Engineer: How does this 88-residue minibinder sit on its target, a DUF2513 domain-containing protein?

Target: MKLNPDCMRDILLVMEDIPYDESLSFSKLSNELTSYNEDDLRYSCLKLYEAGFIEVLKRETNHGTLILKIRDITYTGHQSLADIRSDNVWSKTKGVLSKVGSNSVSTISQVASGILTLIIKSELGIT

Starting design: SELQRRLARLKRTVDAYDRGEDIPDDPRAVYRVIDTAVELENMVTRVERRGEAPPAEIARDFALFRRAEEVLPGAYEEAADRAERRAQ

Computed backbone of the complex, before any changes:
């Protein structure tokens, strides 16, 4: 299944609004993000966990890993979120991702960081 | 209250599991269990952040939430697997 970049970003944004030391159940996440089907949400949570962007409660099942709740965003997750939070950066990031043809959490984060660098250079008049 | 009904259901389910009883096939029940546990855990966290003690009823129920999170997801998954095998 392909990672939906918008779903990935929206999961991090919802979790960022959760107060410190509180958790977000998968049911609550799904109720906040009704525009995504359950498979997109589950897959995005799993890939964020595997990439080390979120801490979770999980259960190994015969159908694979089940993410039950999100406990926190990790240090690495926060660094990526700082880049992708901006709608300007995000729009440009998605433009690049469509040409690369592969969406991984790592690739999305790297592209977003590069886009932000280019924006900063443009604002400073450096080419 | 709705919270009290959810707690009572959670307690009955954990007690049935601890007695070795079969857990009914209910593929959505695991999410209800976790959702309830998180809601109550977050409420306790908010009370404690204010420097207050949680209500004694809720503080006692904290062990119930930990037990439910530990055991029930696996129990429901096993019940779903048995039901799926029978359907095949």
């Amino acid at each position: 299944m392909k990672l939906n970049p918008d779903c990935m970003r929206d999961i991090l944004l919802v979790m960022e609004d959760i107060p410190y030391d509180e958790s977000l159940s998968f049911s609550k996440l799904s109720n906040e993000l009704t525009s995504y089907n359950e498979d997109d949400l589950r897959y995005s949570c799993l890939k964020l966990y595997e990439a080390g962007f979120i801490e979770v409660l999980k259960r190994e099942t015969n159908h694979g890993t089940l993410i039950l709740k999100i406990r926190d965003i990790t240090y690495t997750g926060h660094q990526s979120l700082a880049d992708i939070r901006s709608d300007n950066v995000w729009s440009k990031t998605k433009g690049v991702l469509s040409k690369v043809g592969s969406n991984s959490v790592s690739t999305i984060s790297q592209v977003a960081s590069g886009i932000l660098t280019l924006i900063i250079k443009s604002e400073l008049g450096i080419t | 209250s709705e919270l009290q009904r959810r707690l009572a259901r959670l307690k009955r389910t954990v007690d049935a599991y601890d007695r070795g009883e079969d857990i009914p096939d209910d593929p959505r029940a695991v999410y209800r269990v976790i959702d309830t546990a998180v809601e109550l855990e977050n409420m306790v966290t908010r009370v404690e952040r204010r420097g207050e003690a949680p209500p004694a009823e809720i503080a006692r129920d904290f062990a119930l939430f930990r037990r439910a999170e530990e055991v029930l997801p696996g129990a429901y998954e096993e019940a779903a697997d048995r039901a799926e095998r029978r359907a095949q």

Analyst: Structures and binding outcomes here are computer predictions, not measurements. Binder helix 2 runs from Y31, against target R42 and L66, to R46 and R49, which form salt bridges with target E22. Helix 3 crosses the target's strands to reach its T61–H63 loop. Binder E41 and E69 both pair with target K69.

Engineer: Binder Y31 also hydrogen-bonds to target R42, while binder R67 has no steady contact. Could Y31H+R67Q cost some grip?

Analyst: Yes, the predicted grip loosens. The mutant has no reliable placement, so contacts cannot explain why.

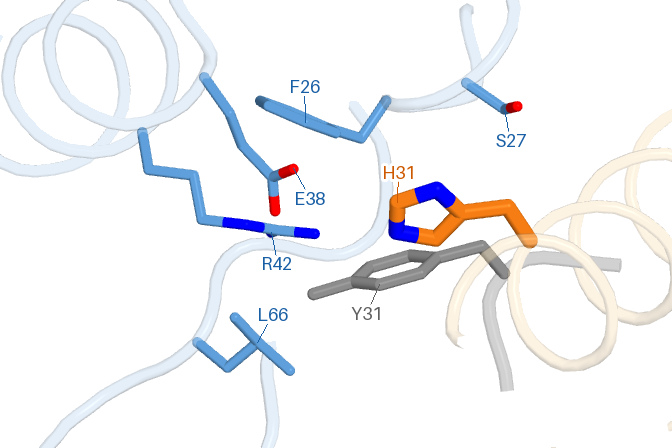
Y31H near target R42 and L66, with the old side chain gray, the new orange and target residues blue. Here and below, any dashes link polar atoms that lie close in one sampled model; the discussion ignores those that don't recur across predictions.

Engineer: Binder D35 hydrogen-bonds to target S25, while R49 and E69 pair with target E22 and K69. Should I prioritize D35E+R49E+E69D?

Analyst: No, predicted binding falls, and no convincing pose emerges. A glutamate facing target E22 could be repelled, though any of the edits may contribute.

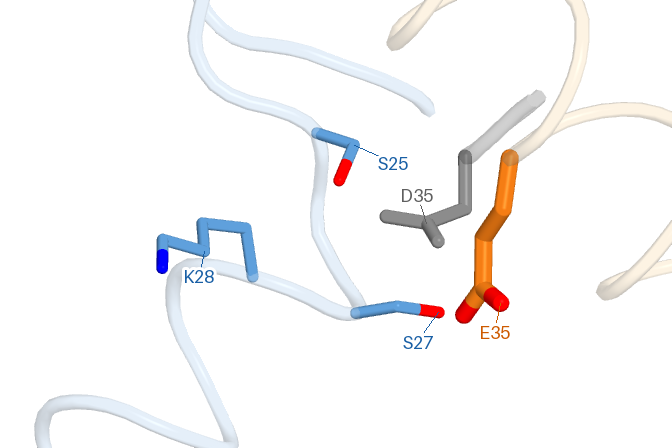
D35E overlaid on the earlier pose, near target S25, S27 and K28.

Engineer: Does Y31L+N42D+Y76L make a better binder? Y31 meets target R42 and L66, binder N42 touches target E22 and the S23 backbone, and Y76 has no steady partner.

Analyst: No, a worse one in the prediction, with uncertain placement. Leucine cannot keep tyrosine's hydrogen bond, and aspartate may repel target E22.

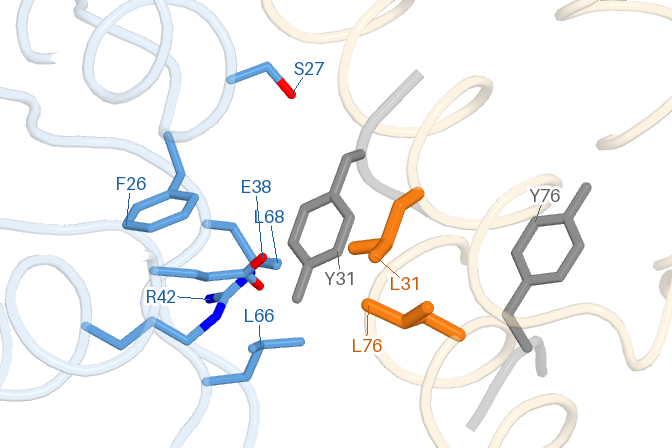
Y31L+Y76L overlaid on the earlier pose, near target R42, L66 and L68.

Engineer: How would you classify K11R+A16E+Y31H? K11 and A16, on binder helix 1, lack steady contacts; Y31 lies against target R42 and L66.

Analyst: Affinity-enhancing, as computed, so it becomes the parent sequence. H31 keeps the hydrogen bond to target R42 and the packing against L66. Since Y31H also appears in a weaker mutant, its companions seem to matter, perhaps through helix stability.

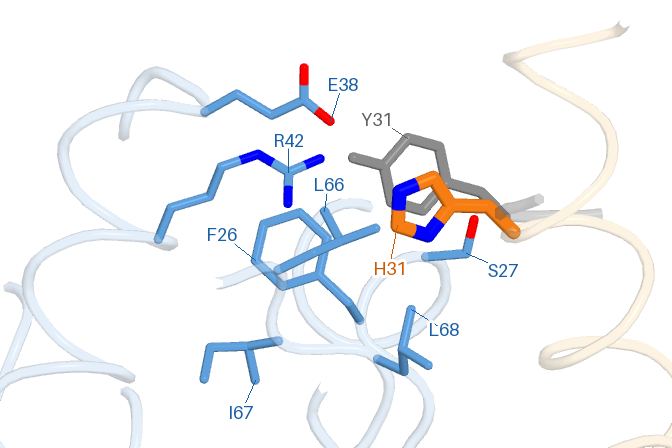
Y31H beside target R42, L66 and L68.

Engineer: Binder R49 engages target E22 and the Y20 backbone, G74 grazes target R59, and D81 hydrogen-bonds to target N62. Is binding diminished in R49Y+G74A+D81E?

Analyst: Yes, predicted binding drops sharply, leaving no dependable pose. Losing arginine's charge beside an acidic loop is one plausible cause.

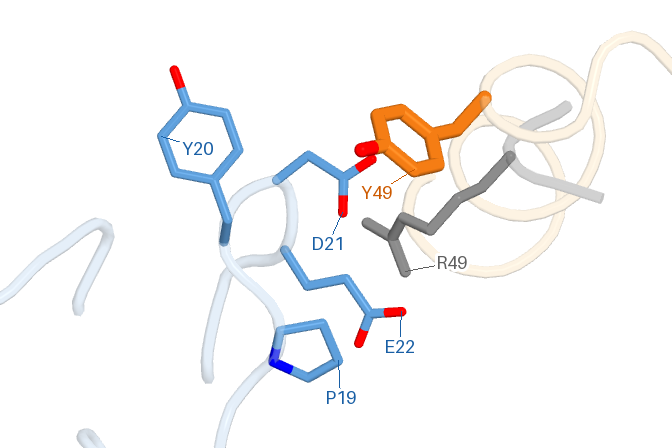
R49Y beside target Y20, D21 and E22.

Engineer: Neither F65 nor R86 on binder helix 3 steadily touches the target. Is the effect of F65I+R86A positive, negative or null?

Analyst: About null for predicted affinity, so the parent sequence stays. The replacements make no steady contacts either. Binder T45 and R46 stop packing against target E22, apparently at little cost.

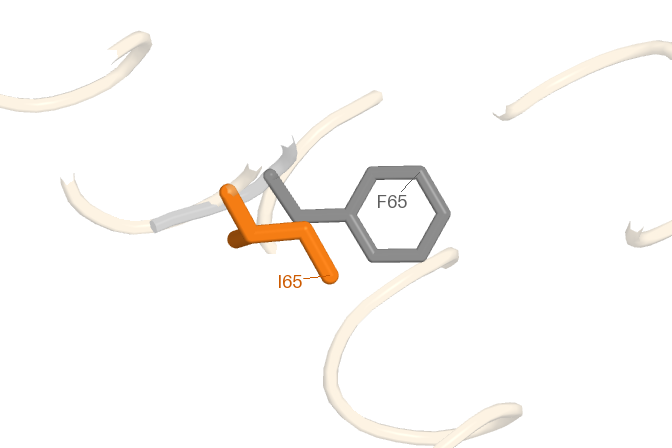
F65I, with no target residue close enough to draw.

Engineer: Binder I34 rests on target L68, N42 meets target E22 and S23, and E84 hydrogen-bonds to target H63. Could I34N+N42K+E84T weaken the grip?

Analyst: Yes, the modelled grip loosens greatly, with no clear placement. Polar asparagine probably suits the leucine surface poorly, but that edit is not isolated.

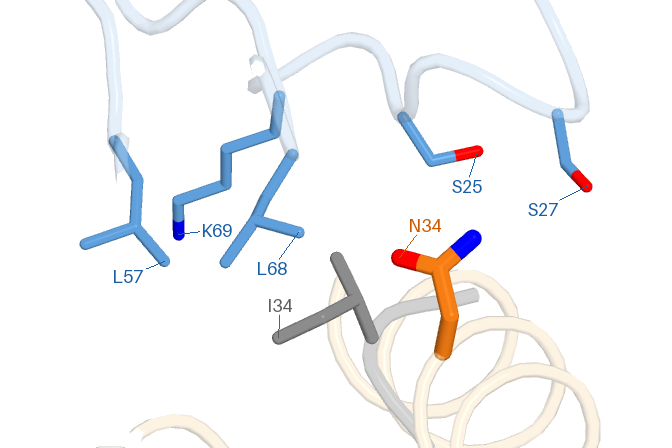
I34N overlaid on the earlier pose, near target L57 and L68.

Engineer: Should I prioritize R46A+E77K? Binder R46 pairs with target E22, and E77 lies against target T61.

Analyst: No, predicted binding falls steeply, and the pose is unresolved. Alanine removes a salt bridge, while lysine may be unwelcome near target R59.

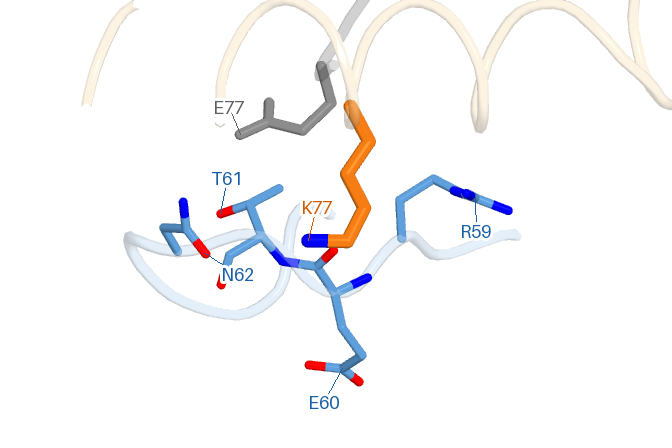
E77K overlaid on the earlier pose, near target R59, T61 and N62.

Engineer: Binder E69 pairs with target K69, and E70 brushes target R59. Does E69D+E70D improve the binder?

Analyst: No, it is predicted to be far worse, without a trustworthy pose. Aspartate keeps the charge but is one carbon shorter and less suited to helices, so reach or helix stability may matter.

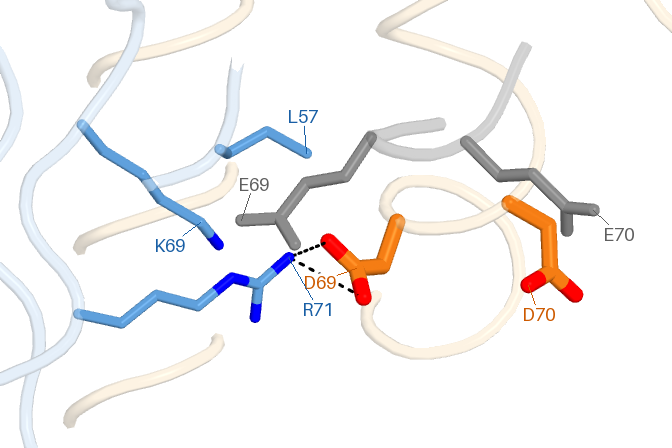
E69D+E70D near target L57, K69 and R71.

Engineer: Binder Y17 on helix 1 and R67 on helix 3 lack steady target contacts. How does Y17W+R67Q classify?

Analyst: Strongly affinity-enhancing in the prediction, making it the parent sequence. Neither replacement steadily touches the target. Elsewhere, binder I34 gains target L66, and D35 trades its hydrogen bond to target S25 for packing there and a bond to the F26 backbone. Binder T45 loses target E22, and R49 loses the target Y20 backbone. The benefit seems indirect, perhaps through helix packing. R67Q also appears in a weaker mutant, and neither edit earns sole credit.

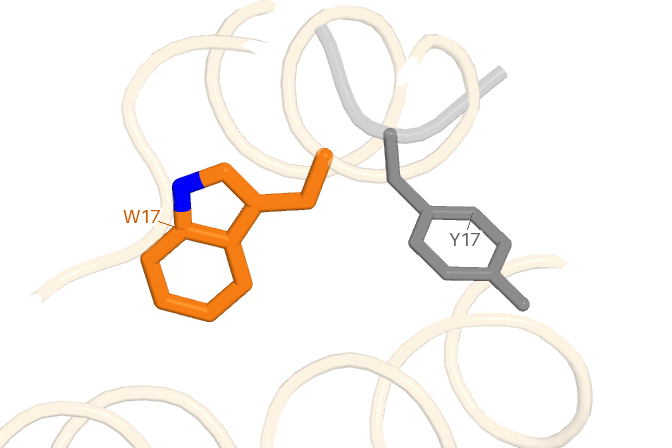
Y17W, with the old binder overlaid on the new pose and no target residue close enough to draw.

Engineer: Binder D35 now hydrogen-bonds to target F26 and S27, and E70 pairs with target R59. Is binding diminished in D35L+E70D?

Analyst: Yes, predicted binding is greatly diminished, with no settled placement. Leucine cannot accept hydrogen bonds from backbone amides, a likely cost, although E70D is now shared by two much weaker mutants.

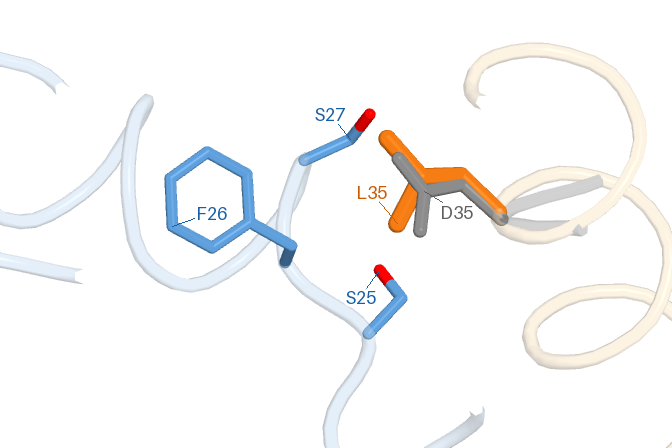
D35L overlaid on the earlier pose, beside target S25, F26 and S27.

Engineer: Binder E41 pairs with target K69, while E77 and D81 hydrogen-bond to the target's T61–H63 loop. Which way does E41K+E77R+D81N move affinity?

Analyst: The computed effect is strongly negative, and no reliable complex emerges. Swapping acids for bases near target K69 and R59 probably introduces repulsion.

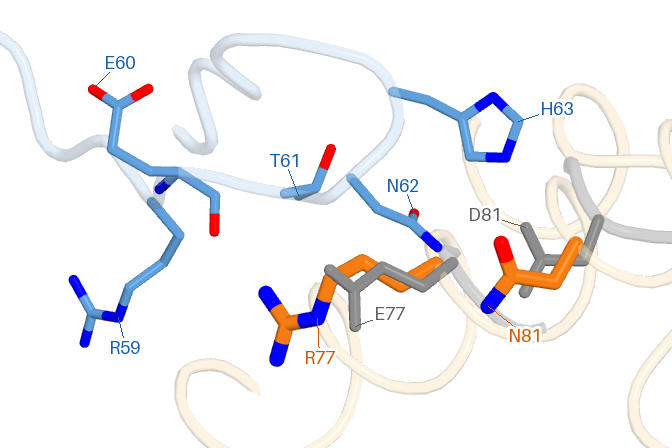
E77R+D81N overlaid on the earlier pose, near target R59, N62 and H63.

Engineer: Could T45M+Y76M+E77L cost grip? Binder T45 touches target D21, Y76 now rests on target T61 and L66, and E77 bonds to the target N62 backbone.

Analyst: Yes, the predicted grip loosens markedly, and placement is uncertain. All three edits remove polar groups, which may suit these polar loops poorly.

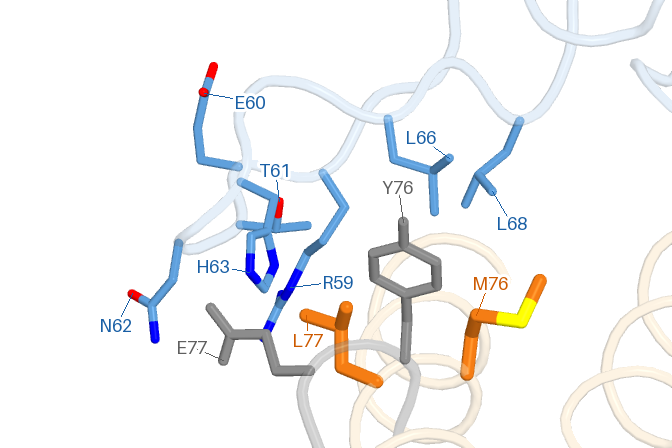
Y76M+E77L near target T61, N62 and L66.

Engineer: Binder P73 sits against target R59 and L68, A80 touches target H63, and D81 hydrogen-bonds to target N62 and H63. Is P73A+A80T+D81L worth prioritizing?

Analyst: No, expected binding falls a long way. A73 keeps only target R59, while T80 and L81 rest against H63. Binder E77 and E84 gain hydrogen bonds to the loop, but E69 loses its salt bridge, and I34 and Y76 each lose some packing. Those losses, with D81's missing bonds, plausibly outweigh the gains.

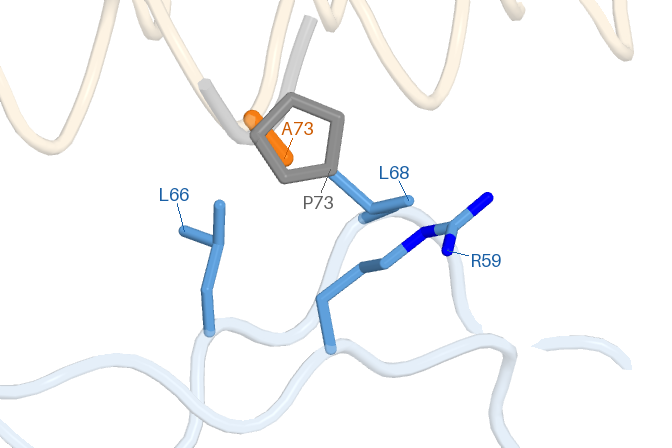
P73A near target R59, L66 and L68.

Engineer: Does E41Q+D81Y make a better binder? It alters E41's salt bridge to target K69 and D81's bonds to target N62 and H63.

Analyst: No, a far worse one, as modelled. Q41 still hydrogen-bonds to target K69, but Y81 only skims H63, and binder E69 and E84 lose some packing. Both sites may prefer an acid, though their contributions cannot be separated.

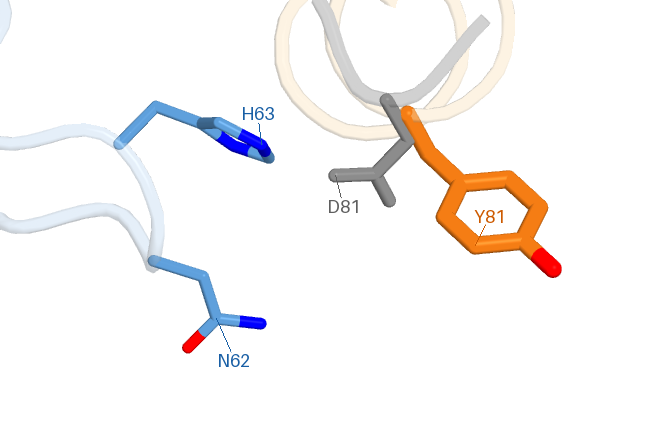
D81Y beside target N62 and H63.

Engineer: Binder E39 grazes target S25 and S27; E69 lies against target L57 and L68 and pairs with K69. How would you classify E39F+E69F?

Analyst: Strongly affinity-reducing, by prediction. The binder sits differently, and neither phenylalanine finds a steady contact. Losing the salt bridge may help dislodge it.

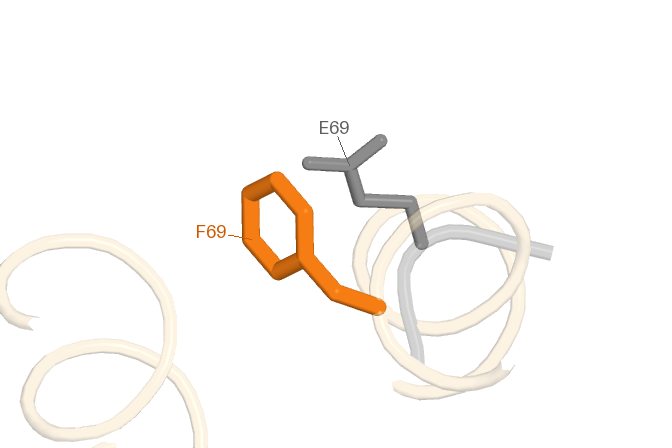
E69F, with the old binder overlaid on the new pose and no target residue close enough to draw.

Engineer: Binder V38 nestles against target S23, S25 and K69, R49 pairs with target D21 and E22, and D81 bonds to target N62 and H63. Is binding diminished in V38I+R49A+D81M?

Analyst: Yes, greatly, in the prediction. I38 keeps valine's partners, but A49 has no steady contact and M81 only brushes target H63. The lost polar interactions are the likelier cause, despite new loop hydrogen bonds from binder E77 and E84.

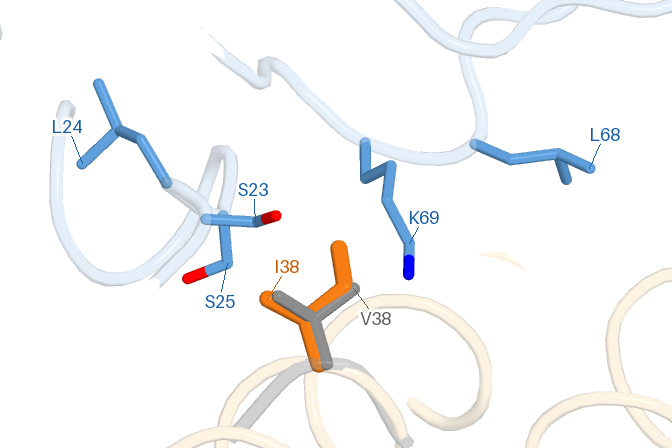
V38I beside target S23, S25 and K69.

Engineer: Which design comes out best?

Analyst: The one carrying K11R+A16E+Y17W+Y31H+R67Q, with a confidently modelled interface and far better predicted binding than the start.

Final design: SELQRRLARLRRTVDEWDRGEDIPDDPRAVHRVIDTAVELENMVTRVERRGEAPPAEIARDFALFRQAEEVLPGAYEEAADRAERRAQ

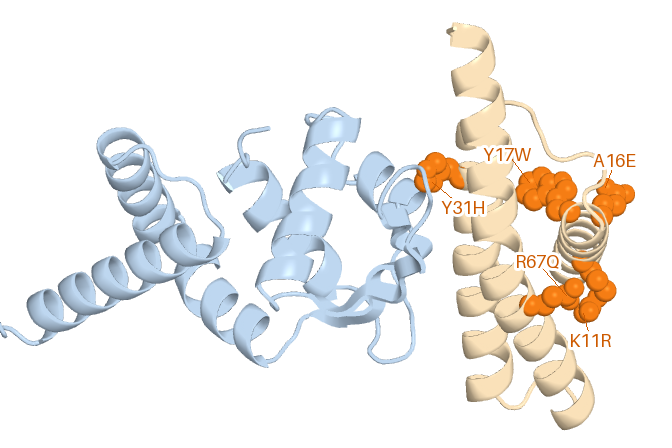
The final complex, with the target pale blue, the binder pale orange and side chains changed from the start as orange spheres.

Engineer: What does this target want from a binder?

Analyst: The predictions favor matched charges: binder arginines at 46 and 49 facing the target's acidic D21–E22 stretch, and glutamates at 41, 69 and 70 facing target K69 and R59. They favor aspartates at binder 35 and 81, hydrogen-bonding to target F26–S27 and N62–H63, with E77 on the target N62 backbone. Binder I34, V38, P73 and Y76 supply packing, and H31 rests against target R42.

Avoid reversing those charges, shortening the 69–70 glutamate pair, or replacing hydrogen-bonding acids with hydrophobic side chains. Both predicted gains include helix 1 edits outside the interface, so the supporting scaffold deserves attention. Every mutant combines edits, so each single-position preference remains an inference.